# Nanobody substitutions against ribosomal protein bL21

The target is bL21, a protein of the bacterial large ribosomal subunit.

Target sequence: MYAVIRSGGKQYRVSEGDVLRVEKLPAEVGETVQFDDVLMVGSGSEVKIGTPHVEGGSVKAEVLEQDRHRKVEVTKFKRRQGYRRHHGHRQPYTQVKITGISAG

Starting nanobody: QVQLVETGGGLVQAGGSLRLSCAASGNPSDFIIMGWFRQAPGKQRELVAAIDWDGPEVYADSVKGRFTISRDNTKGSVYLQMNSLKPEDTAVYYCAAWLFLHGYEAEEYWGRGTQVTVSS

This is the structural model for those sequences.
Amino acid sequence: MYAVIRSGGKQYRVSEGDVLRVEKLPAEVGETVQFDDVLMVGSGSEVKIGTPHVEGGSVKAEVLEQDRHRKVEVTKFKRRQGYRRHHGHRQPYTQVKITGISAG
Amino acid sequence: QVQLVETGGGLVQAGGSLRLSCAASGNPSDFIIMGWFRQAPGKQRELVAAIDWDGPEVYADSVKGRFTISRDNTKGSVYLQMNSLKPEDTAVYYCAAWLFLHGYEAEEYWGRGTQVTVSS
């Protein structure tokens, strides 16, 4: 059984037991969260597709890890004269383990 | 960029048949789910039929026994054979597909639609 969920403006195809990173959620490590924005649930020879979501559909997950913001230390120094630095910017994330999928 | 293009719509008399085709343009990829939706004037868009990459099919009750969905995974194409057409099948028919990416992300794609008109 799999579900397609929408969370944080992204869609994810998940199955029970999957461990994945999603857009950051306001939850603590160890907390169970529920995704109610379920777009699709597939099981064997059946698929339910929502318009826009599957009624009664839900996905439960356990929060395994939170992306923690480090305190930014302001350091005034010149690394290179006049150069613009390229800086990779990572999106905040929450790592979850899928614990259950309900088609409603 | 993947784009879906529907073909095969048109005007047909009640009791007739049409075959809709939907092809991905550019670099076709393996879509996990492909399907057809329709929207009649003043109504909400509804699922008509969908097909999983390995063949399981789902149909709306209103079309069961009359419509058949199929796909060609080598072309990234999906087809809808519509038999015993009724005036209430009149709608814009949209192709839809879901691409499942590495790392659990999914993307949905929609065609621009093709008109099917069934006259009495």

The site is mostly strand, spanning target Y2 to L20 and M40 to I49, with a short loop at G44 and S45. Numbering is sequential along each chain, not an antibody scheme. All structures and changes in binding here are predictions, and none is measured.

Substitutions are always in the nanobody. Each design is built on and compared with the reference, meaning the best design so far, initially the starting sequence.

## The CDR loops across the site

W98M, in CDR3, makes predicted binding much weaker. Nanobody W98 rests against target M40 and I49, whereas the methionine version cannot be placed reliably. Methionine is hydrophobic too, so the broad, rigid ring is probably what matters.

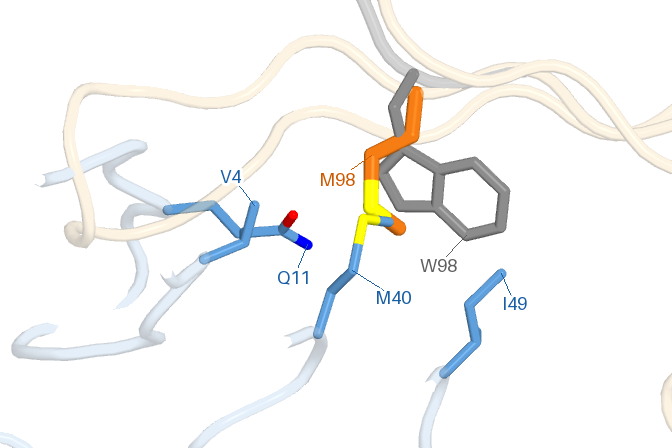
W98M on the reference pose near target M40 and I49, with the old side chain gray, the new one orange and target residues blue, as in all close-ups. In every panel, a dashed line is a polar contact in that particular model; a bond that most other predictions lack is treated as absent in the text.

With E57L, in CDR2, predicted binding is reduced. The glutamate has no lasting contact with the target, and the leucine version has no dependable pose, so contacts do not explain the loss.

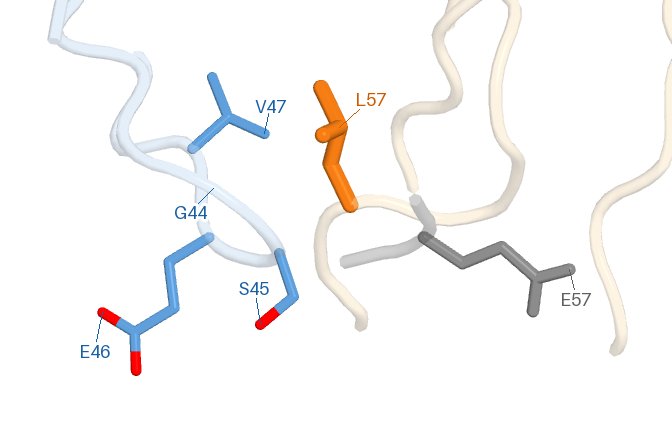
E57L on the reference pose, beside target G44 to V47.

V58Q+Y104E reduces predicted binding sharply, and the pose becomes uncertain. In the reference, nanobody V58 touches target V47, while Y104 lies against target D18 and L20 and pairs backbones with R13. Glutamate could be repelled by D18, and glutamine is a polar partner for V47, but the two effects cannot be separated.

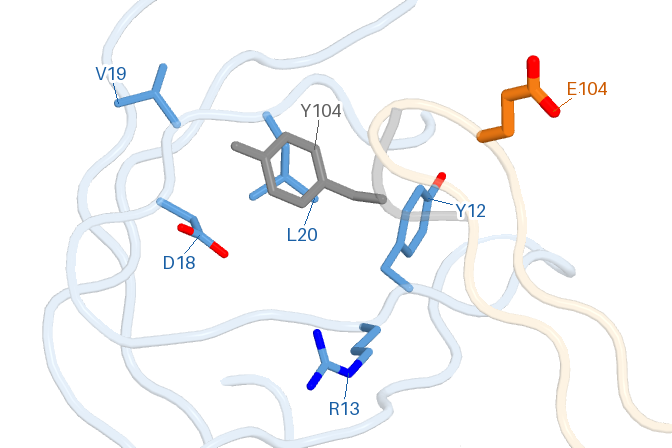
Y104E on the reference pose, near target R13, D18 and L20.

Predicted binding is also much weaker for I32V+E105L, again without a reliable pose. Nanobody I32, in CDR1, has no persistent contact, but E105 forms a salt bridge with target K10 and leans on Y12. Leucine cannot pair with that charge, which is a plausible cause.

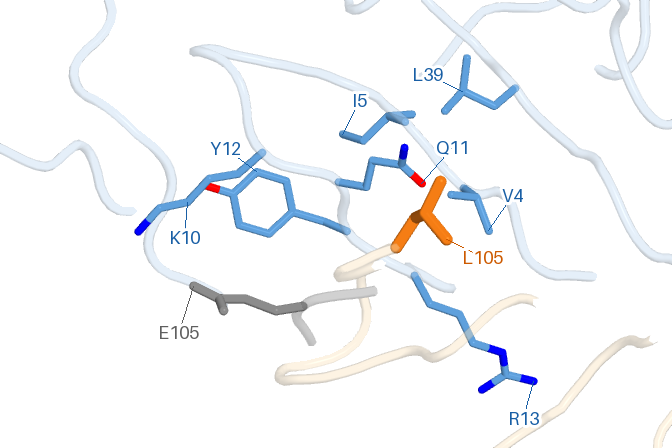
E105L on the reference pose, near target K10 and Y12.

For W53S+W98M+H102S, predicted binding is greatly reduced and the placement is unresolved. Neither nanobody W53 nor H102 touches the target consistently. W98M already causes a large loss alone, so this says little about the serines.

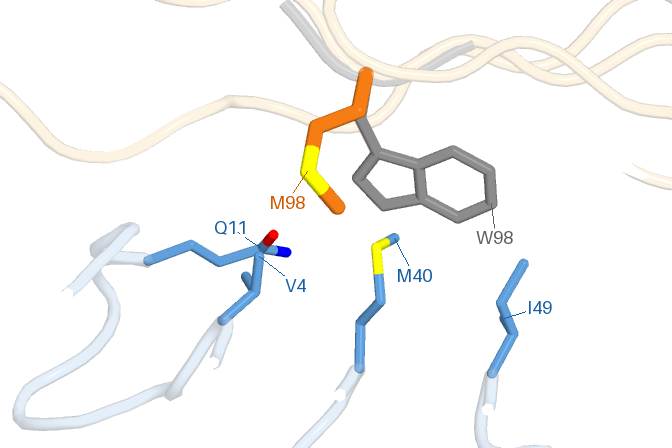
W98M on the reference pose, with target V4, Q11, M40 and I49.

## CDR3 along the Q11 to R13 strand

E57L+Y104H improves predicted binding and becomes the reference. Nanobody L57 now meets target V47, a natural hydrophobic partner. H104 keeps the tyrosine's backbone hydrogen bond with target R13 and its contact with D18 and L20. Since E57L alone is unfavorable, the gain comes from the histidine or from the pairing. A smaller ring able to hydrogen bond may suit the neighborhood of D18.

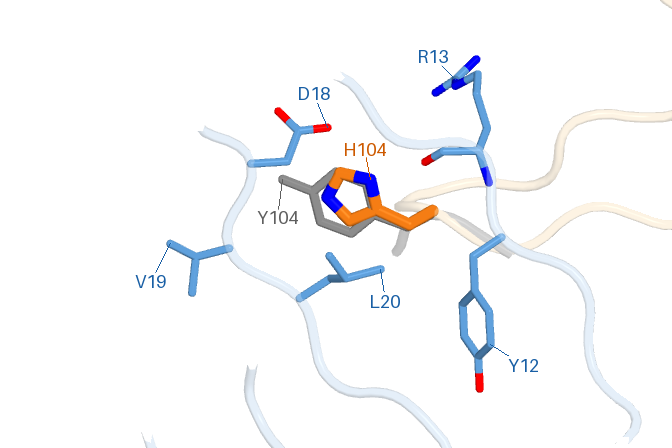
Y104H beside target R13, D18 and L20.

A106V makes predicted binding much stronger and is carried forward. The alanine contacts only target Q11, including a backbone hydrogen bond. Valine keeps that bond and also reaches target V4, Y12 and R13, while nanobody H104 gains contact with Y12. Beta-branched residues favor extended backbones, so valine probably both fills spare room and steadies the strand pairing.

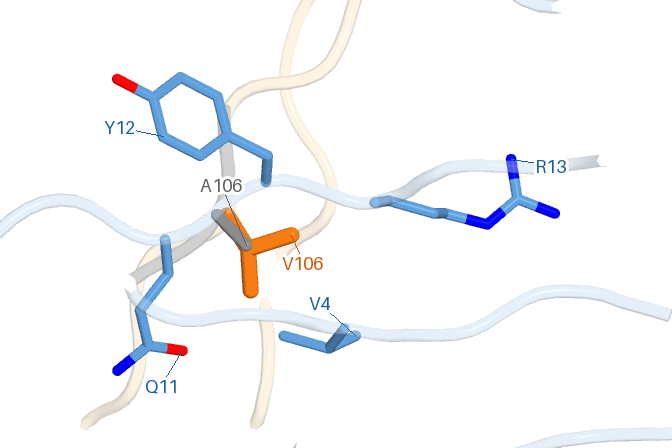
A106V among target V4, Q11, Y12 and R13.

Predicted binding is weaker with I33H+L57K+F100Y. Nanobody H33 retains contact with target M40 and adds a hydrogen bond to Y2, but K57 only grazes V47 and S45. Y100 hydrogen bonds to target R13 while giving up the phenylalanine's contacts with Y2 and V4, and nanobody V106 loses V4 too. The new polar bonds apparently do not repay the lost hydrophobic contact.

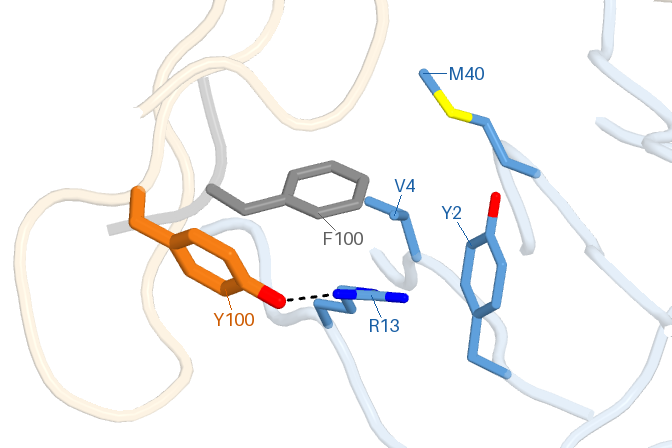
F100Y near target Y2, V4, R13 and M40.

## CDR1 and CDR2 around Y2 and the G44 loop

With I32L+P56R+V58R, predicted binding is improved, and this design takes over as the reference. Nanobody L32 reaches target Y2 and R13, which the isoleucine does not. P56 has no stable contact in the preceding reference, whereas R56 stretches along target Y2, G42 and G44 to V47, hydrogen bonding to the G44 backbone. R58 keeps the valine's contact with target V47.

The neighbors shift as well. Nanobody D52 hydrogen bonds to target Y2, I33 reaches V47, and L57 gains a backbone bond with S45. Some contacts go, including nanobody L57's side chain against target V47 and W98 against I49. Arginine's reach and hydrogen bond donors seem well suited to an exposed loop backbone, though no substitution is isolated here.

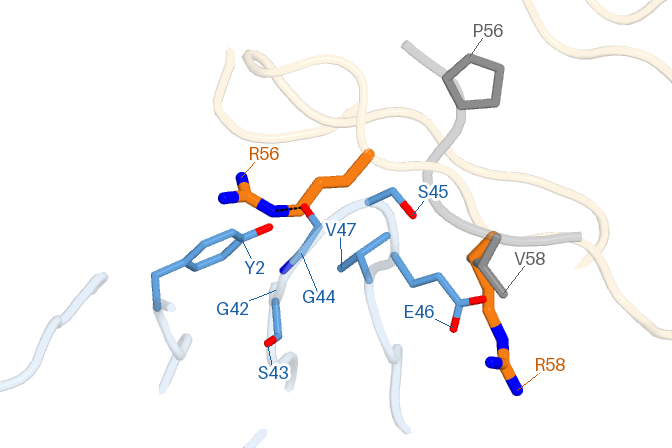
P56R and V58R near target Y2 and G42 to V47, with the old nanobody superimposed on the new pose.

R58W+V106L+E108W leaves predicted binding far weaker. Nanobody W58 extends from target V47 to K48 and I49, and L106 keeps the backbone bond with Q11 while its side chain turns to V4 and R13. W108, however, hardly reaches target Q11, where the glutamate has a hydrogen bond as well as a salt bridge to R6. Nanobody R56 also loses target Y2, and L57 its bond with S45. The added bulk seems a poor trade for these interactions.

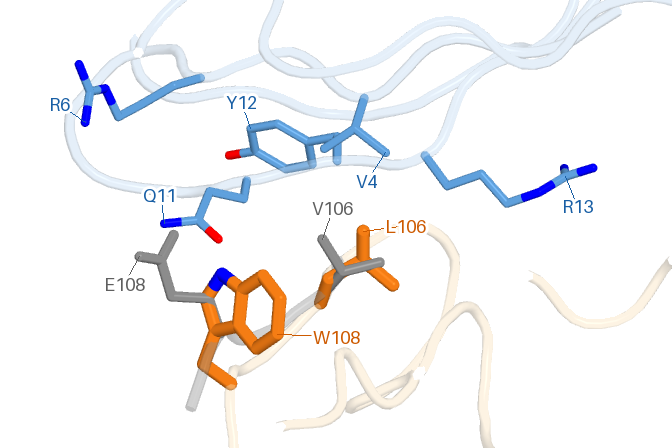
V106L and E108W near target V4, R6 and Q11 to R13.

Predicted binding is essentially unchanged by W53F+R58L, so the reference stays. Nanobody F53 sits against target Y2, which the tryptophan only brushes, and L58 covers V47, K48 and I49. Meanwhile nanobody R56 leaves target Y2 and L57 loses its bond with S45. Gains and losses may cancel, and arginine does not appear essential at 58.

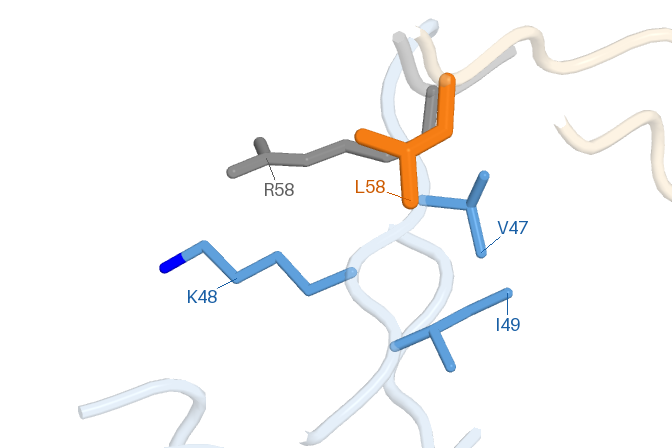
R58L beside target V47, K48 and I49.

L32I+D52S brings a large reduction in predicted binding. Neither new residue holds a contact, so nanobody position 32 lets go of target Y2 and R13, and position 52 loses its hydrogen bond to Y2. Nanobody R56 slips off Y2 as well, and CDR3 gains at target V4 and R13 do not compensate. This suggests that the cluster around Y2 works as a unit.

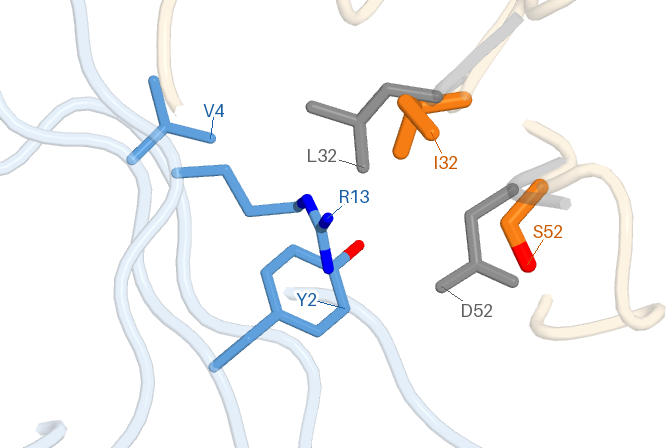
L32I and D52S near target Y2, V4 and R13.

## The two strand pairings and the surface between them

V106L alone makes predicted binding much weaker. Nanobody V106 lies against target Q11 and pairs with its backbone, but the leucine version has no trustworthy pose. Alanine is tolerated, valine is preferred and leucine features in two large losses, which points to limited room or a preference for beta branching.

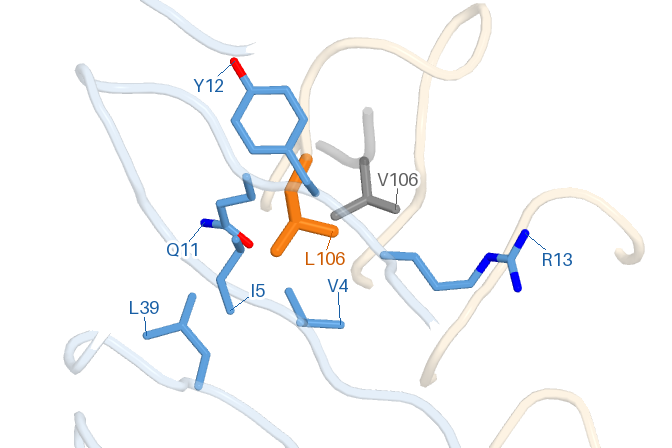
V106L on the reference pose, near target V4 and Q11 to R13.

For D52I+L57R+E105M, predicted binding is reduced. Nanobody I52 touches target V47 in place of the aspartate's hydrogen bond to Y2. R57 lacks the leucine's backbone bonds with target S45 and V47, and R56 loses Y2 and G42. Nanobody M105 still lies against target K10 and Y12 but cannot form the salt bridge. Each substitution removes a polar interaction, so any could contribute.

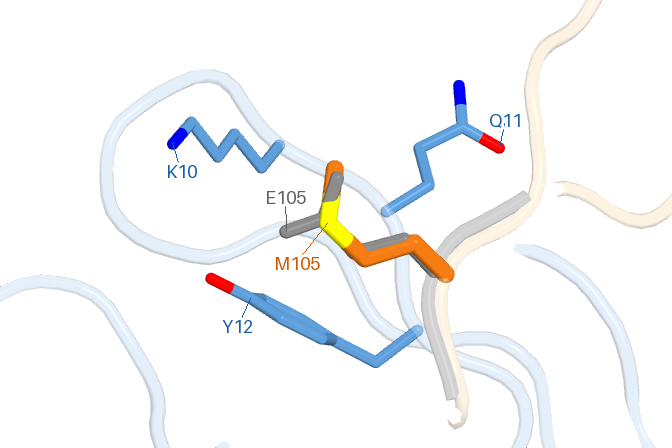
E105M beside target K10, Q11 and Y12.

Predicted binding is far weaker with I33Y+R56K+L57M. Nanobody Y33 keeps target M40 and V47 but loses I49. K56 retains only target S45 from the arginine's broad footprint, M57 drops the backbone pairing, and D52 no longer bonds to target Y2. Lysine preserves the charge, so arginine's flat, multi-donor tip may matter more, although the other substitutions could also displace CDR2.

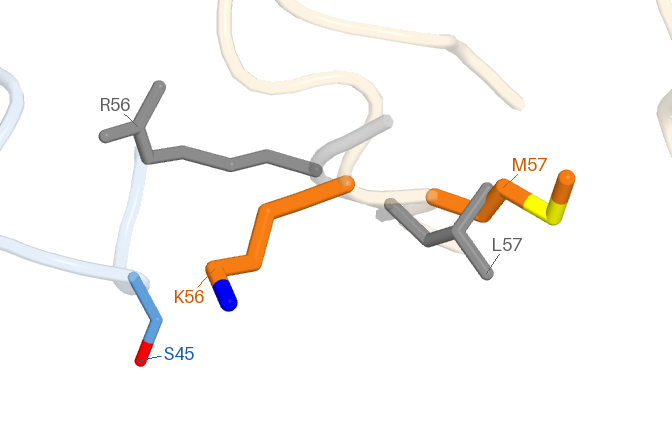
R56K and L57M near target S45, with the old nanobody superimposed on the new pose.

R58W+H104R+E108G greatly reduces predicted binding. Nanobody W58 still meets target V47, and R104 keeps the histidine's backbone bond and contacts while turning its hydrogen bond with D18 into a salt bridge. G108 gives up target R6 and Q11, and nanobody R56 loses Y2 and V47. Both designs that replace E108 fare badly, but both also carry R58W, so the glutamate's importance remains an inference.

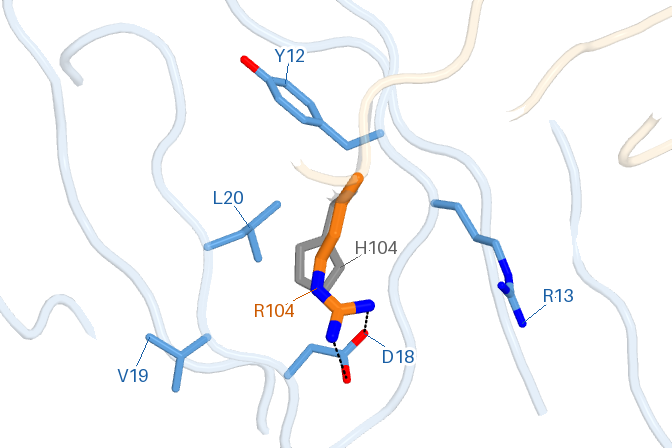
H104R near target R13, D18 and L20.

With W98S, predicted binding is much weaker and no pose is convincing. In this reference, nanobody W98 covers target M40 and hydrogen bonds to Q11. Serine is probably too short for either role. Together with W98M, this suggests that neither polarity nor hydrophobicity alone replaces the indole.

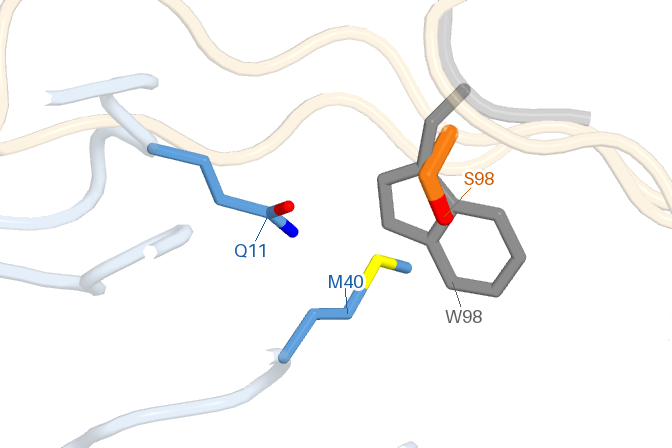
W98S on the reference pose, with target Q11 and M40.

## The whole interface

The best design carries I32L+P56R+E57L+V58R+Y104H+A106V. Its predicted binding is much stronger than that of the starting nanobody, and its interface is modelled with confidence.

Final nanobody: QVQLVETGGGLVQAGGSLRLSCAASGNPSDFLIMGWFRQAPGKQRELVAAIDWDGRLRYADSVKGRFTISRDNTKGSVYLQMNSLKPEDTAVYYCAAWLFLHGHEVEEYWGRGTQVTVSS

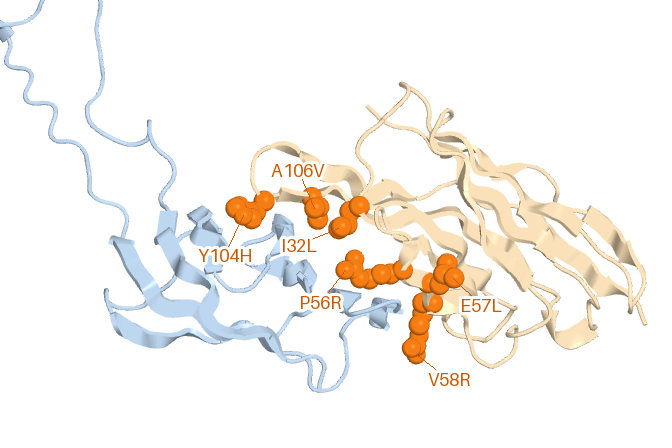
The final complex, with the target pale blue, the nanobody pale orange and side chains that differ from the start as orange spheres.

The predictions favor a binder that pairs backbones with two stretches of the target: CDR3 positions 104 and 106 with R13 and Q11, and CDR2 position 57 with S45 and V47. The clearest side-chain preferences, supported by single substitutions, are tryptophan at 98 over target M40 and a compact, branched valine at 106.

Evidence from combined substitutions favors histidine at 104 by target D18 and L20, and glutamates at 105 and 108 facing target K10 and R6. It also favors nanobody L32, D52 and R56 gathered around target Y2, with the arginine continuing along the G44 loop. Hydrophobic I33, L57 and F100 are worth keeping in the binder, while position 58 appears to accept arginine or leucine.

The things to avoid are shrinking binder W98, putting leucine at 106, and removing the acidic partners of the target's basic residues. Extra bulk or a new polar bond is not predicted to help when it comes at the cost of the Y2 cluster, the backbone pairing or existing hydrophobic contact.